The target was a DUF6877 domain-containing protein from Lactobacillales, and the sequence used may represent a single domain of it. The site lay on a mostly helical surface that mixed nonpolar side chains with polar and charged ones.

Target sequence: MQIQERISEAASHIPGNIALVVLTDVDKRISDWKASGGKDEDSYMEQQARYVEHVADVFKQKHSN

Starting nanobody: QVQLQESGGGLVQAGGSLRLSCAASGTFFVLLSAGWYRQAPGKERELVAGINSDGSTNYADSVKGRFTISRDNAKNTVYLQMNSLKPEDTAVYYCAVRVVRLGGKVGLYRYWGQGTQVTVSS

Modelled complex:
């Protein structure tokens, strides 16, 4: 699964207002990484996917009211 | 769905200028980062210029001082002003964006334009 697909799958479990904030931050991190010469296959990209997955896990374990 | 419409390419003499436009359309999305890439025949696609959601920019060394990327958030449009064009700038130019989709399946999505030919004659 490509990194962006992982991010999007995880974000589908996050409330929309929170997802916008998280994904805006992820987009900036990815853009800055690439601007400095970073590549899609680097561990930094993996870390971004894991970050979004950890946020999603919080909401999977708690029910929204 | 988000769709991109590129325009502004064409044939120009060396030293001339062109302005490329890339308009994003669709429903329930937020345009985040965008960039222009180019690919000349037999070459790999390369990033030419990027612009983040906060307006910060980056450029390939080969175009610094000649090209300017900008955005109009009200129109969801990204521009590339290309000045002092050289024959080596000849390529197909592609707009690429990342967006957050807020309708349907929420997520971070990347879209590419169809490409527009820029040809710089000597």
């Amino acid at each position: 699964m490509q990194i962006q697909e992982r991010i999007s799958e995880a974000a589908s479990h996050i409330p929309g207002n929170i997802a916008l904030v998280v994904l805006t931050d992820v987009d900036k991190r990815i853009s800055d990484w690439k601007a400095s010469g970073g590549k899609d296959e680097d561990s930094y990209m993996e870390q971004q996917a894991r970050y979004v997955e950890h946020v999603a896990d919080v909401f999977k374990q708690k029910h929204s009211n | 769905q988000v769709q991109l419409q590129e325009s502004g390419g064409g044939l120009v003499q060396a030293g001339g200028s062109l302005r490329l436009s890339c308009a994003a359309s669709g429903t329930f999305f937020v345009l985040l980062s965008a960039g222009w890439y180019r690919q000349a025949p037999g070459k790999e696609r390369e990033l030419v210029a990027g612009i983040n959601s906060d307006g910060s920019t980056n450029y390939a060394d080969s175009v610094k001082g000649r090209f300017t990327i900008s955005r109009d958030n009200a129109k969801n449009t990204v521009y590339l002003q290309m000045n002092s064009l050289k024959p080596e700038d000849t390529a197909v130019y592609y707009c690429a964006v990342r967006v957050v989709r807020l309708g349907g399946k929420v997520g971070l999505y990347r879209y590419w334009g169809q490409g527009t030919q820029v040809t710089v004659s000597s």

Residues are numbered sequentially along each chain, without an antibody numbering scheme. The site ran from target Q4 to A35 and included nonpolar I7, A19, L20, L23 and I30, acidic D27 and D32, and basic K28 and K34. All structures and binding effects described here were computed, and would need experiments to confirm them.

Each mutant was compared with the parent sequence, meaning the best design up to that point. The starting nanobody had no reliably predicted binding position.

## Mutant 1: S33K

Replacing serine with lysine at binder position 33, in the CDR1 loop, gave a predicted loss. The change put a long, positively charged side chain where a small hydroxyl-bearing one had been. Neither version could be placed on the target with confidence, so contacts could not explain the result, and serine stayed.

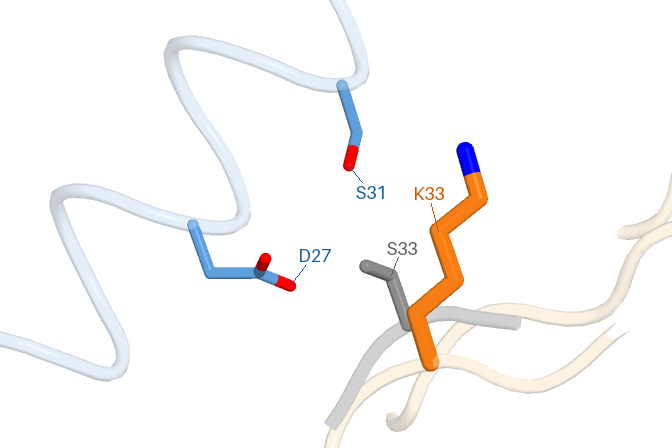
S33K is shown with target D27 and S31, with the old side chain in gray, the new one in orange and target residues in blue. Here and below, any dashes link polar atoms that lie close in one sampled model; the description keeps to bonds found in a majority of the models.

## Mutant 2: V106R

V106R, in CDR3, left the ranking about the same. The modelled arginine hydrogen-bonded to the backbone of target I14 and rested against G16, whereas the parent offered no dependable geometry for comparison. Plausible contacts alone did not amount to a predicted gain, and the change was not kept.

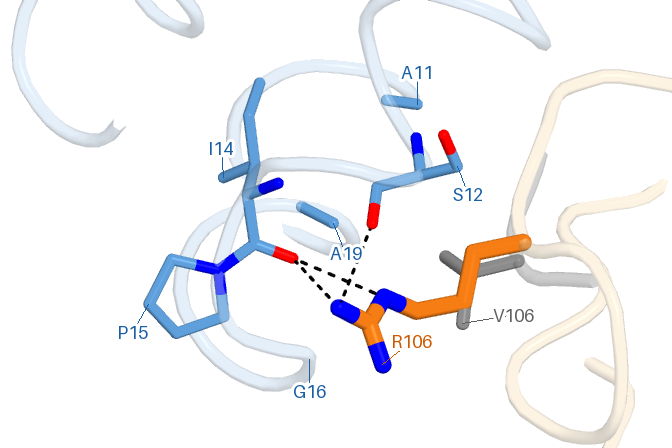
V106R is shown with target A11, S12, I14, P15, G16 and A19.

## Mutant 3: L108T

The CDR3 mutant L108T underperformed in silico. Threonine is shorter and more polar than leucine, so the loss of nonpolar surface may have mattered. That remained a chemical guess, because both complexes were uncertain. The parent sequence was retained.

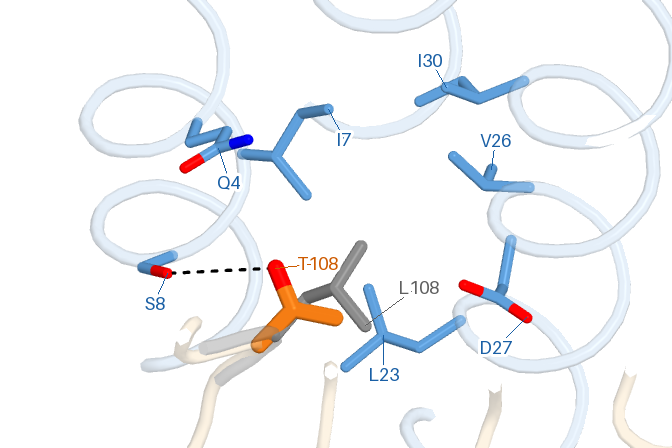
L108T appears with target residues including I7, L23, D27 and I30.

## Mutant 4: L108E

At the same position, L108E was expected to hurt binding and was set aside. Again, neither structure was dependable enough to interpret. Glutamate and threonine differ in length and charge but are both more polar than leucine, which suggested a preference for a hydrophobic side chain here.

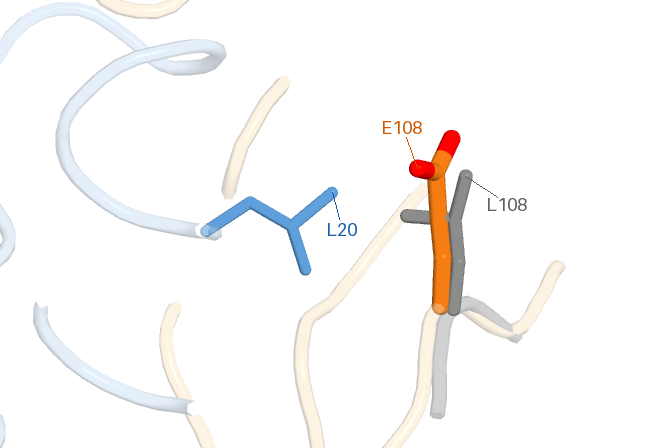
L108E is shown with target L20, with the old binder laid onto the new pose.

## Mutant 5: D54A

D54A, in CDR2, produced a large predicted gain. The nanobody now took up a credible position on the target, in which A54 only grazed target K28.

So slight a contact did not explain the gain. Removing the aspartate may have eased repulsion from the site's acidic residues, or avoided the cost of stripping water from a charged group, but the earlier structure was too uncertain to test either idea. This mutant became the parent sequence.

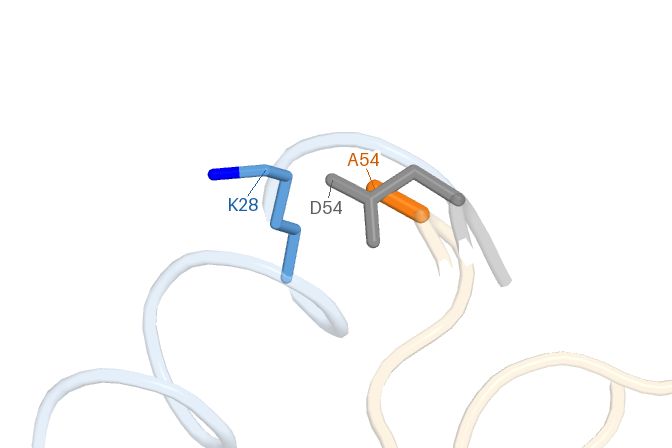
D54A is shown with target K28.

## Mutant 6: R98Y

With R98Y in CDR3, the nanobody was far less likely to bind, by the model. In the parent, R98 formed a salt bridge with target D27 and a hydrogen bond to S31, although it also lay near the like charge of target K34. Tyrosine removed the positive charge, and the mutant had no well-defined placement. Arginine's favorable interactions apparently outweighed any repulsion, and it was retained.

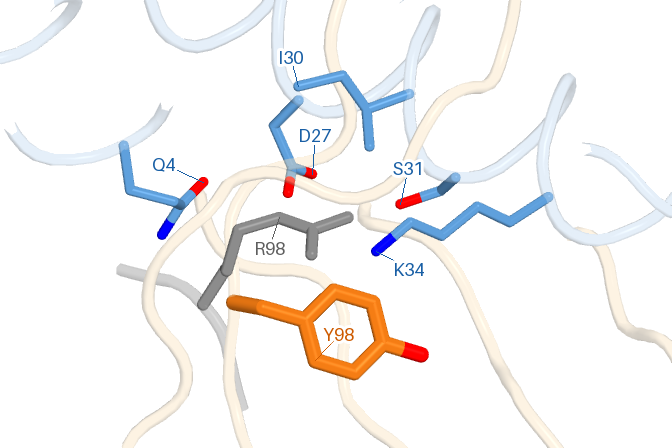
R98Y is shown with target Q4, D27, I30, S31 and K34, with the mutant laid onto the earlier design's pose.

## Mutant 7: G107P

The CDR3 change G107P ranked far worse and was dropped. Glycine had only brushed target S8 and L23, yet with proline the predicted complex became unreliable. Glycine allows backbone angles that proline's ring forbids, so the likely problem was loop shape. A residue with little direct contact can still position its neighbors.

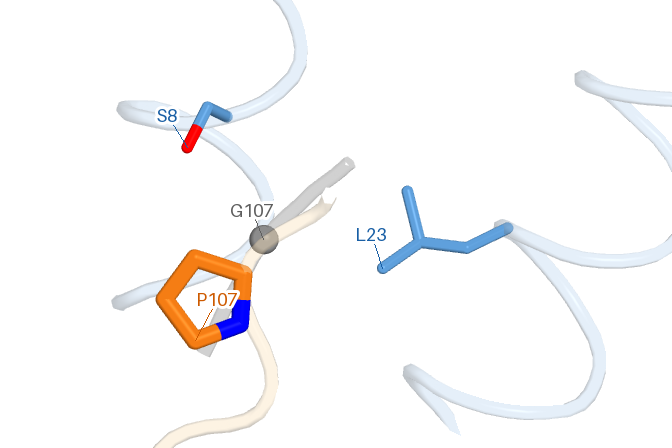
G107P appears with target S8 and L23.

## Mutant 8: N58W

A predicted loss followed from N58W, in CDR2. Asparagine had rested against target A35, and tryptophan kept that contact while also reaching S31. Over in CDR3, however, binder L102 lost its packing with target L20, as did binder L108 with target L23. The bulky ring may have shifted the nanobody, gaining local contact at the expense of hydrophobic contact elsewhere. The parent sequence stood.

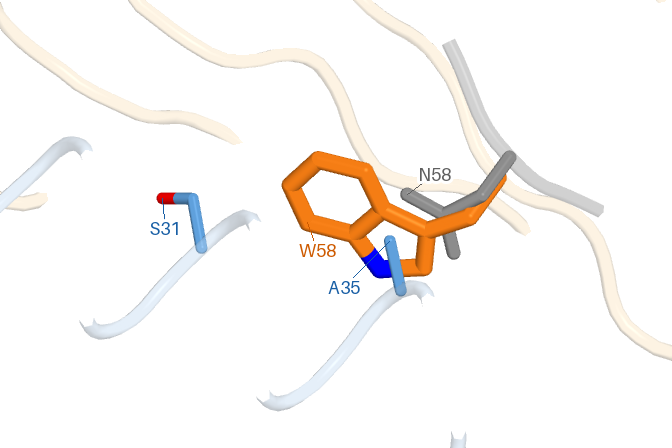
N58W is shown with target S31 and A35.

## Mutant 9: N58Q

N58Q underperformed by a wide margin in silico. Glutamine lay against target A35 just as asparagine had, but the hydrogen bond from binder S33 to target S31 disappeared. Both replacements at position 58 were larger than asparagine, and both disturbed other contacts. Since glutamine fared worse than tryptophan, exact fit seemed to matter more than size alone. N58 stayed.

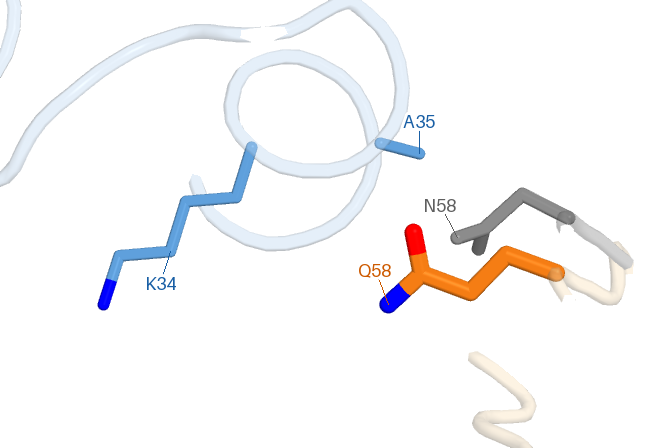
N58Q is shown with target K34 and A35.

## Mutant 10: F28S

F28S, in CDR1, made no appreciable difference to the ranking. Neither phenylalanine nor serine held a consistent contact with the target, which probably explained why so large a chemical change was tolerated. It was not carried forward.

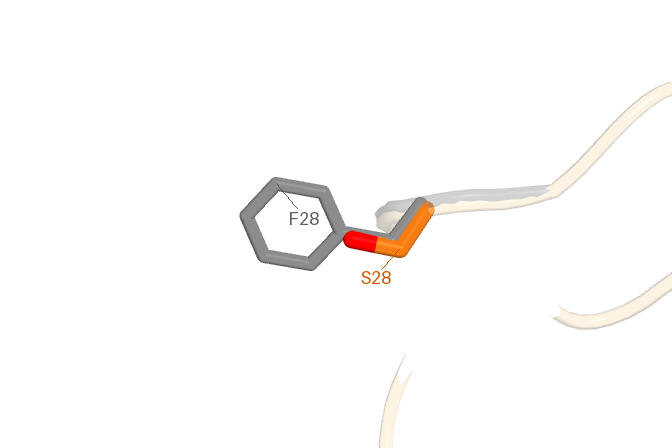
F28S is shown with no target residue close enough to draw.

## Mutant 11: V106I

The CDR3 mutant V106I performed about as well as its parent in silico. Valine had lightly touched target S8, S12 and A19, while isoleucine skimmed S8, G16, A19 and L23. Binder L108 meanwhile lost its packing against target L23. The extra carbon seemed to rearrange contacts without a net benefit, and valine remained.

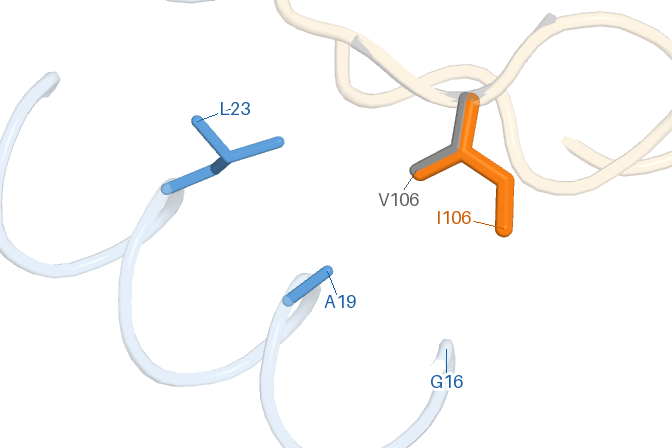
V106I appears with target G16, A19 and L23.

## Mutant 12: Y109W

Y109W, also in CDR3, was expected to hurt binding greatly. Tyrosine had made only glancing contact with target Q4 and S8, and the tryptophan mutant could not be positioned reliably. Those light contacts did not account for the size of the loss, though the larger ring might have disrupted the loop's own packing. Tyrosine was kept.

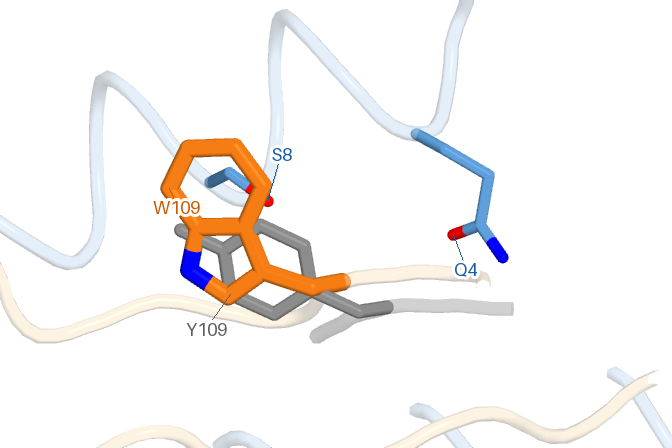
Y109W is shown with target Q4 and S8.

## Mutant 13: S33L

In CDR1, S33L brought a large predicted loss. The parent's serine hydrogen-bonded to target D27 and S31, with a further backbone hydrogen bond to D27. With leucine, no convincing complex emerged. Leucine lacks the hydroxyl and takes more room, so it probably broke up this close polar arrangement. The earlier loss with lysine also fitted a need for a small polar residue, and S33 stayed.

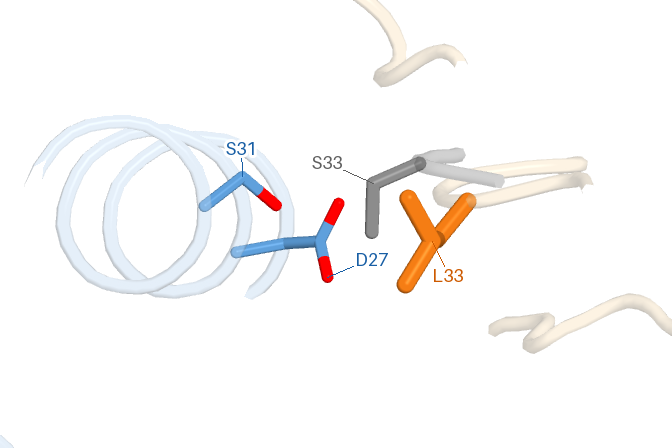
S33L is shown with target D27 and S31.

## Mutant 14: L108W

The CDR3 mutant L108W outperformed the parent sequence in silico. Leucine had packed against target I7 and L23 and made a backbone hydrogen bond to S8. Tryptophan preserved these interactions and extended the packing to Q4, S8, D27 and I30. It also added a backbone hydrogen bond to Q4 and a hydrogen bond to D27. Nearby, binder V106 settled against target A11 and A19, while binder K105 lost a salt bridge with target E9.

Tryptophan offers a broad nonpolar ring with an NH donor, which plausibly suited a hydrophobic patch bordered by an aspartate. This reading agreed with the losses for threonine and glutamate, which offer much less nonpolar surface. The new parent sequence carried both D54A and L108W.

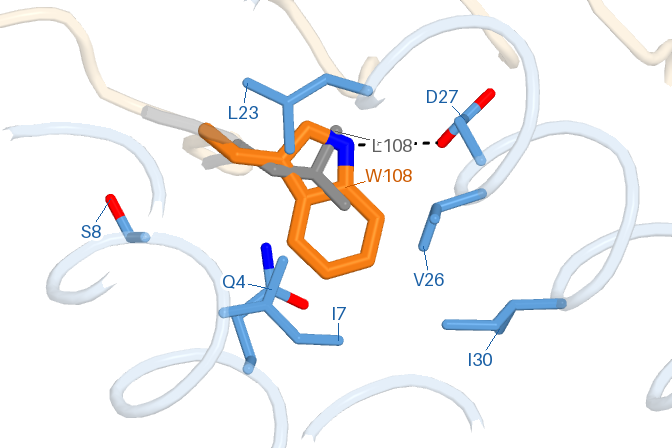
L108W is shown with target Q4, I7, S8, L23, V26, D27 and I30.

## Mutant 15: F28S

Made on the new parent, F28S was predicted to be roughly neutral. As before, neither side chain at this CDR1 position engaged the target steadily, suggesting that it still lay outside the interface. Phenylalanine was left in place.

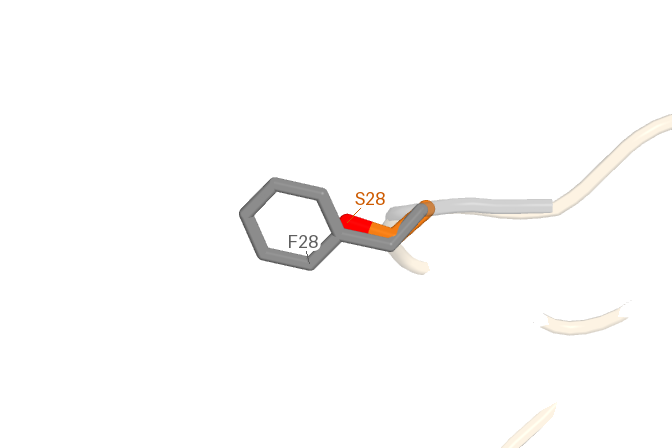
F28S appears alone, as no target residue is near enough to draw.

## Mutant 16: V106M

V106M, in CDR3, ranked far worse and was discarded. Valine had packed against target A11 and A19, whereas methionine lay against G16 and A19. Binder S33 lost its hydrogen bond to target S31, and binder W108 lost both its packing with target S8 and its hydrogen bond to D27.

Length alone was a poor explanation, because arginine had been tolerated here, as had isoleucine. Both were tested before L108W, however. The loop may have become less accommodating once tryptophan was present and valine sat more closely against the target.

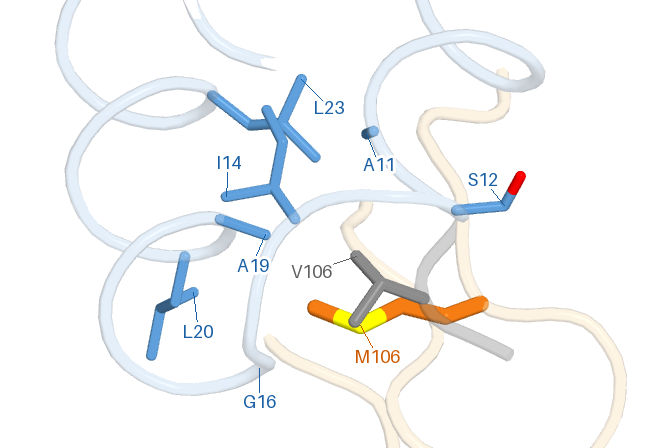
V106M is shown with target residues including A11, G16 and A19.

## Mutant 17: R110F

By the model, the CDR3 change R110F made binding less likely. Arginine and phenylalanine each made only marginal contact with target Q4. The clearer difference was at binder W108, which gained packing against target V26 but lost its hydrogen bond to D27. This suggested that the tryptophan had shifted and that the added packing did not compensate. R110 was retained.

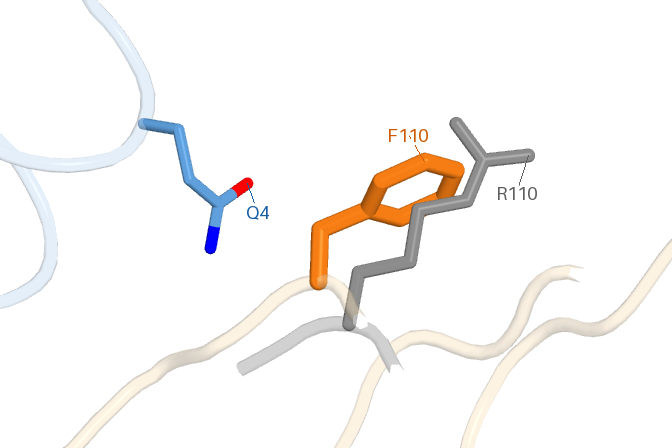
R110F is shown with target Q4.

## The resulting design

The best design combined D54A and L108W. It ranked far better than the starting nanobody, and its interface was predicted with moderate confidence.

Final sequence: QVQLQESGGGLVQAGGSLRLSCAASGTFFVLLSAGWYRQAPGKERELVAGINSAGSTNYADSVKGRFTISRDNAKNTVYLQMNSLKPEDTAVYYCAVRVVRLGGKVGWYRYWGQGTQVTVSS

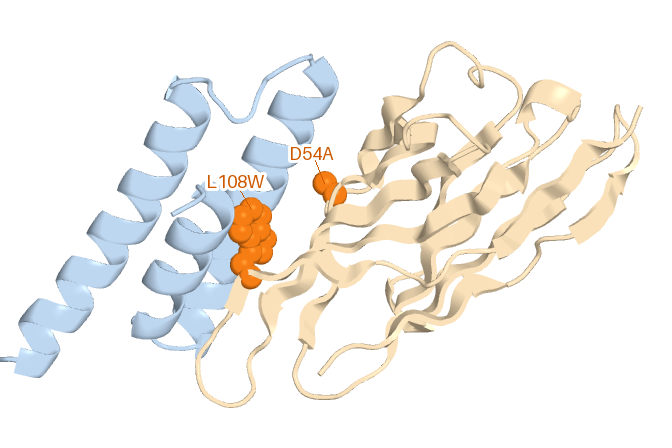
The whole final complex is shown with the target in pale blue, the binder in pale orange and the side chains changed by D54A and L108W as orange spheres.

## What the predictions favored

The predictions favored nonpolar cover over the target's hydrophobic surface, combined with hydrogen bonds around target D27 and S31. Tryptophan at binder position 108 served both roles, reaching target I7, L23 and I30 while bonding to D27. Beside it, a compact valine at 106 fitted against target A11 and A19. Binder V30, L32, V100, L102 and K105 supplied further packing, and N52 hydrogen-bonded to target D32, although none of these positions was varied.

Among the side chains tried, the model preferred a small hydrogen-bonding serine at binder position 33, asparagine at 58 and glycine at 107. Small, uncharged alanine was strongly favored over aspartate at 54, despite making little contact. Arginine was favored over tyrosine at 98, though its earlier salt bridge was not evident in the final model, where only its proximity to target K34 remained.

The changes to avoid, by these predictions, were larger side chains at binder positions 33 and 58, proline at 107, and threonine or glutamate at 108. Tryptophan at 109 was also disfavored, as were methionine at 106 and phenylalanine at 110 once W108 was present. Several predicted losses kept contact at the changed residue while breaking a hydrogen bond made by binder S33 or W108, which made those bonds worth checking after any change.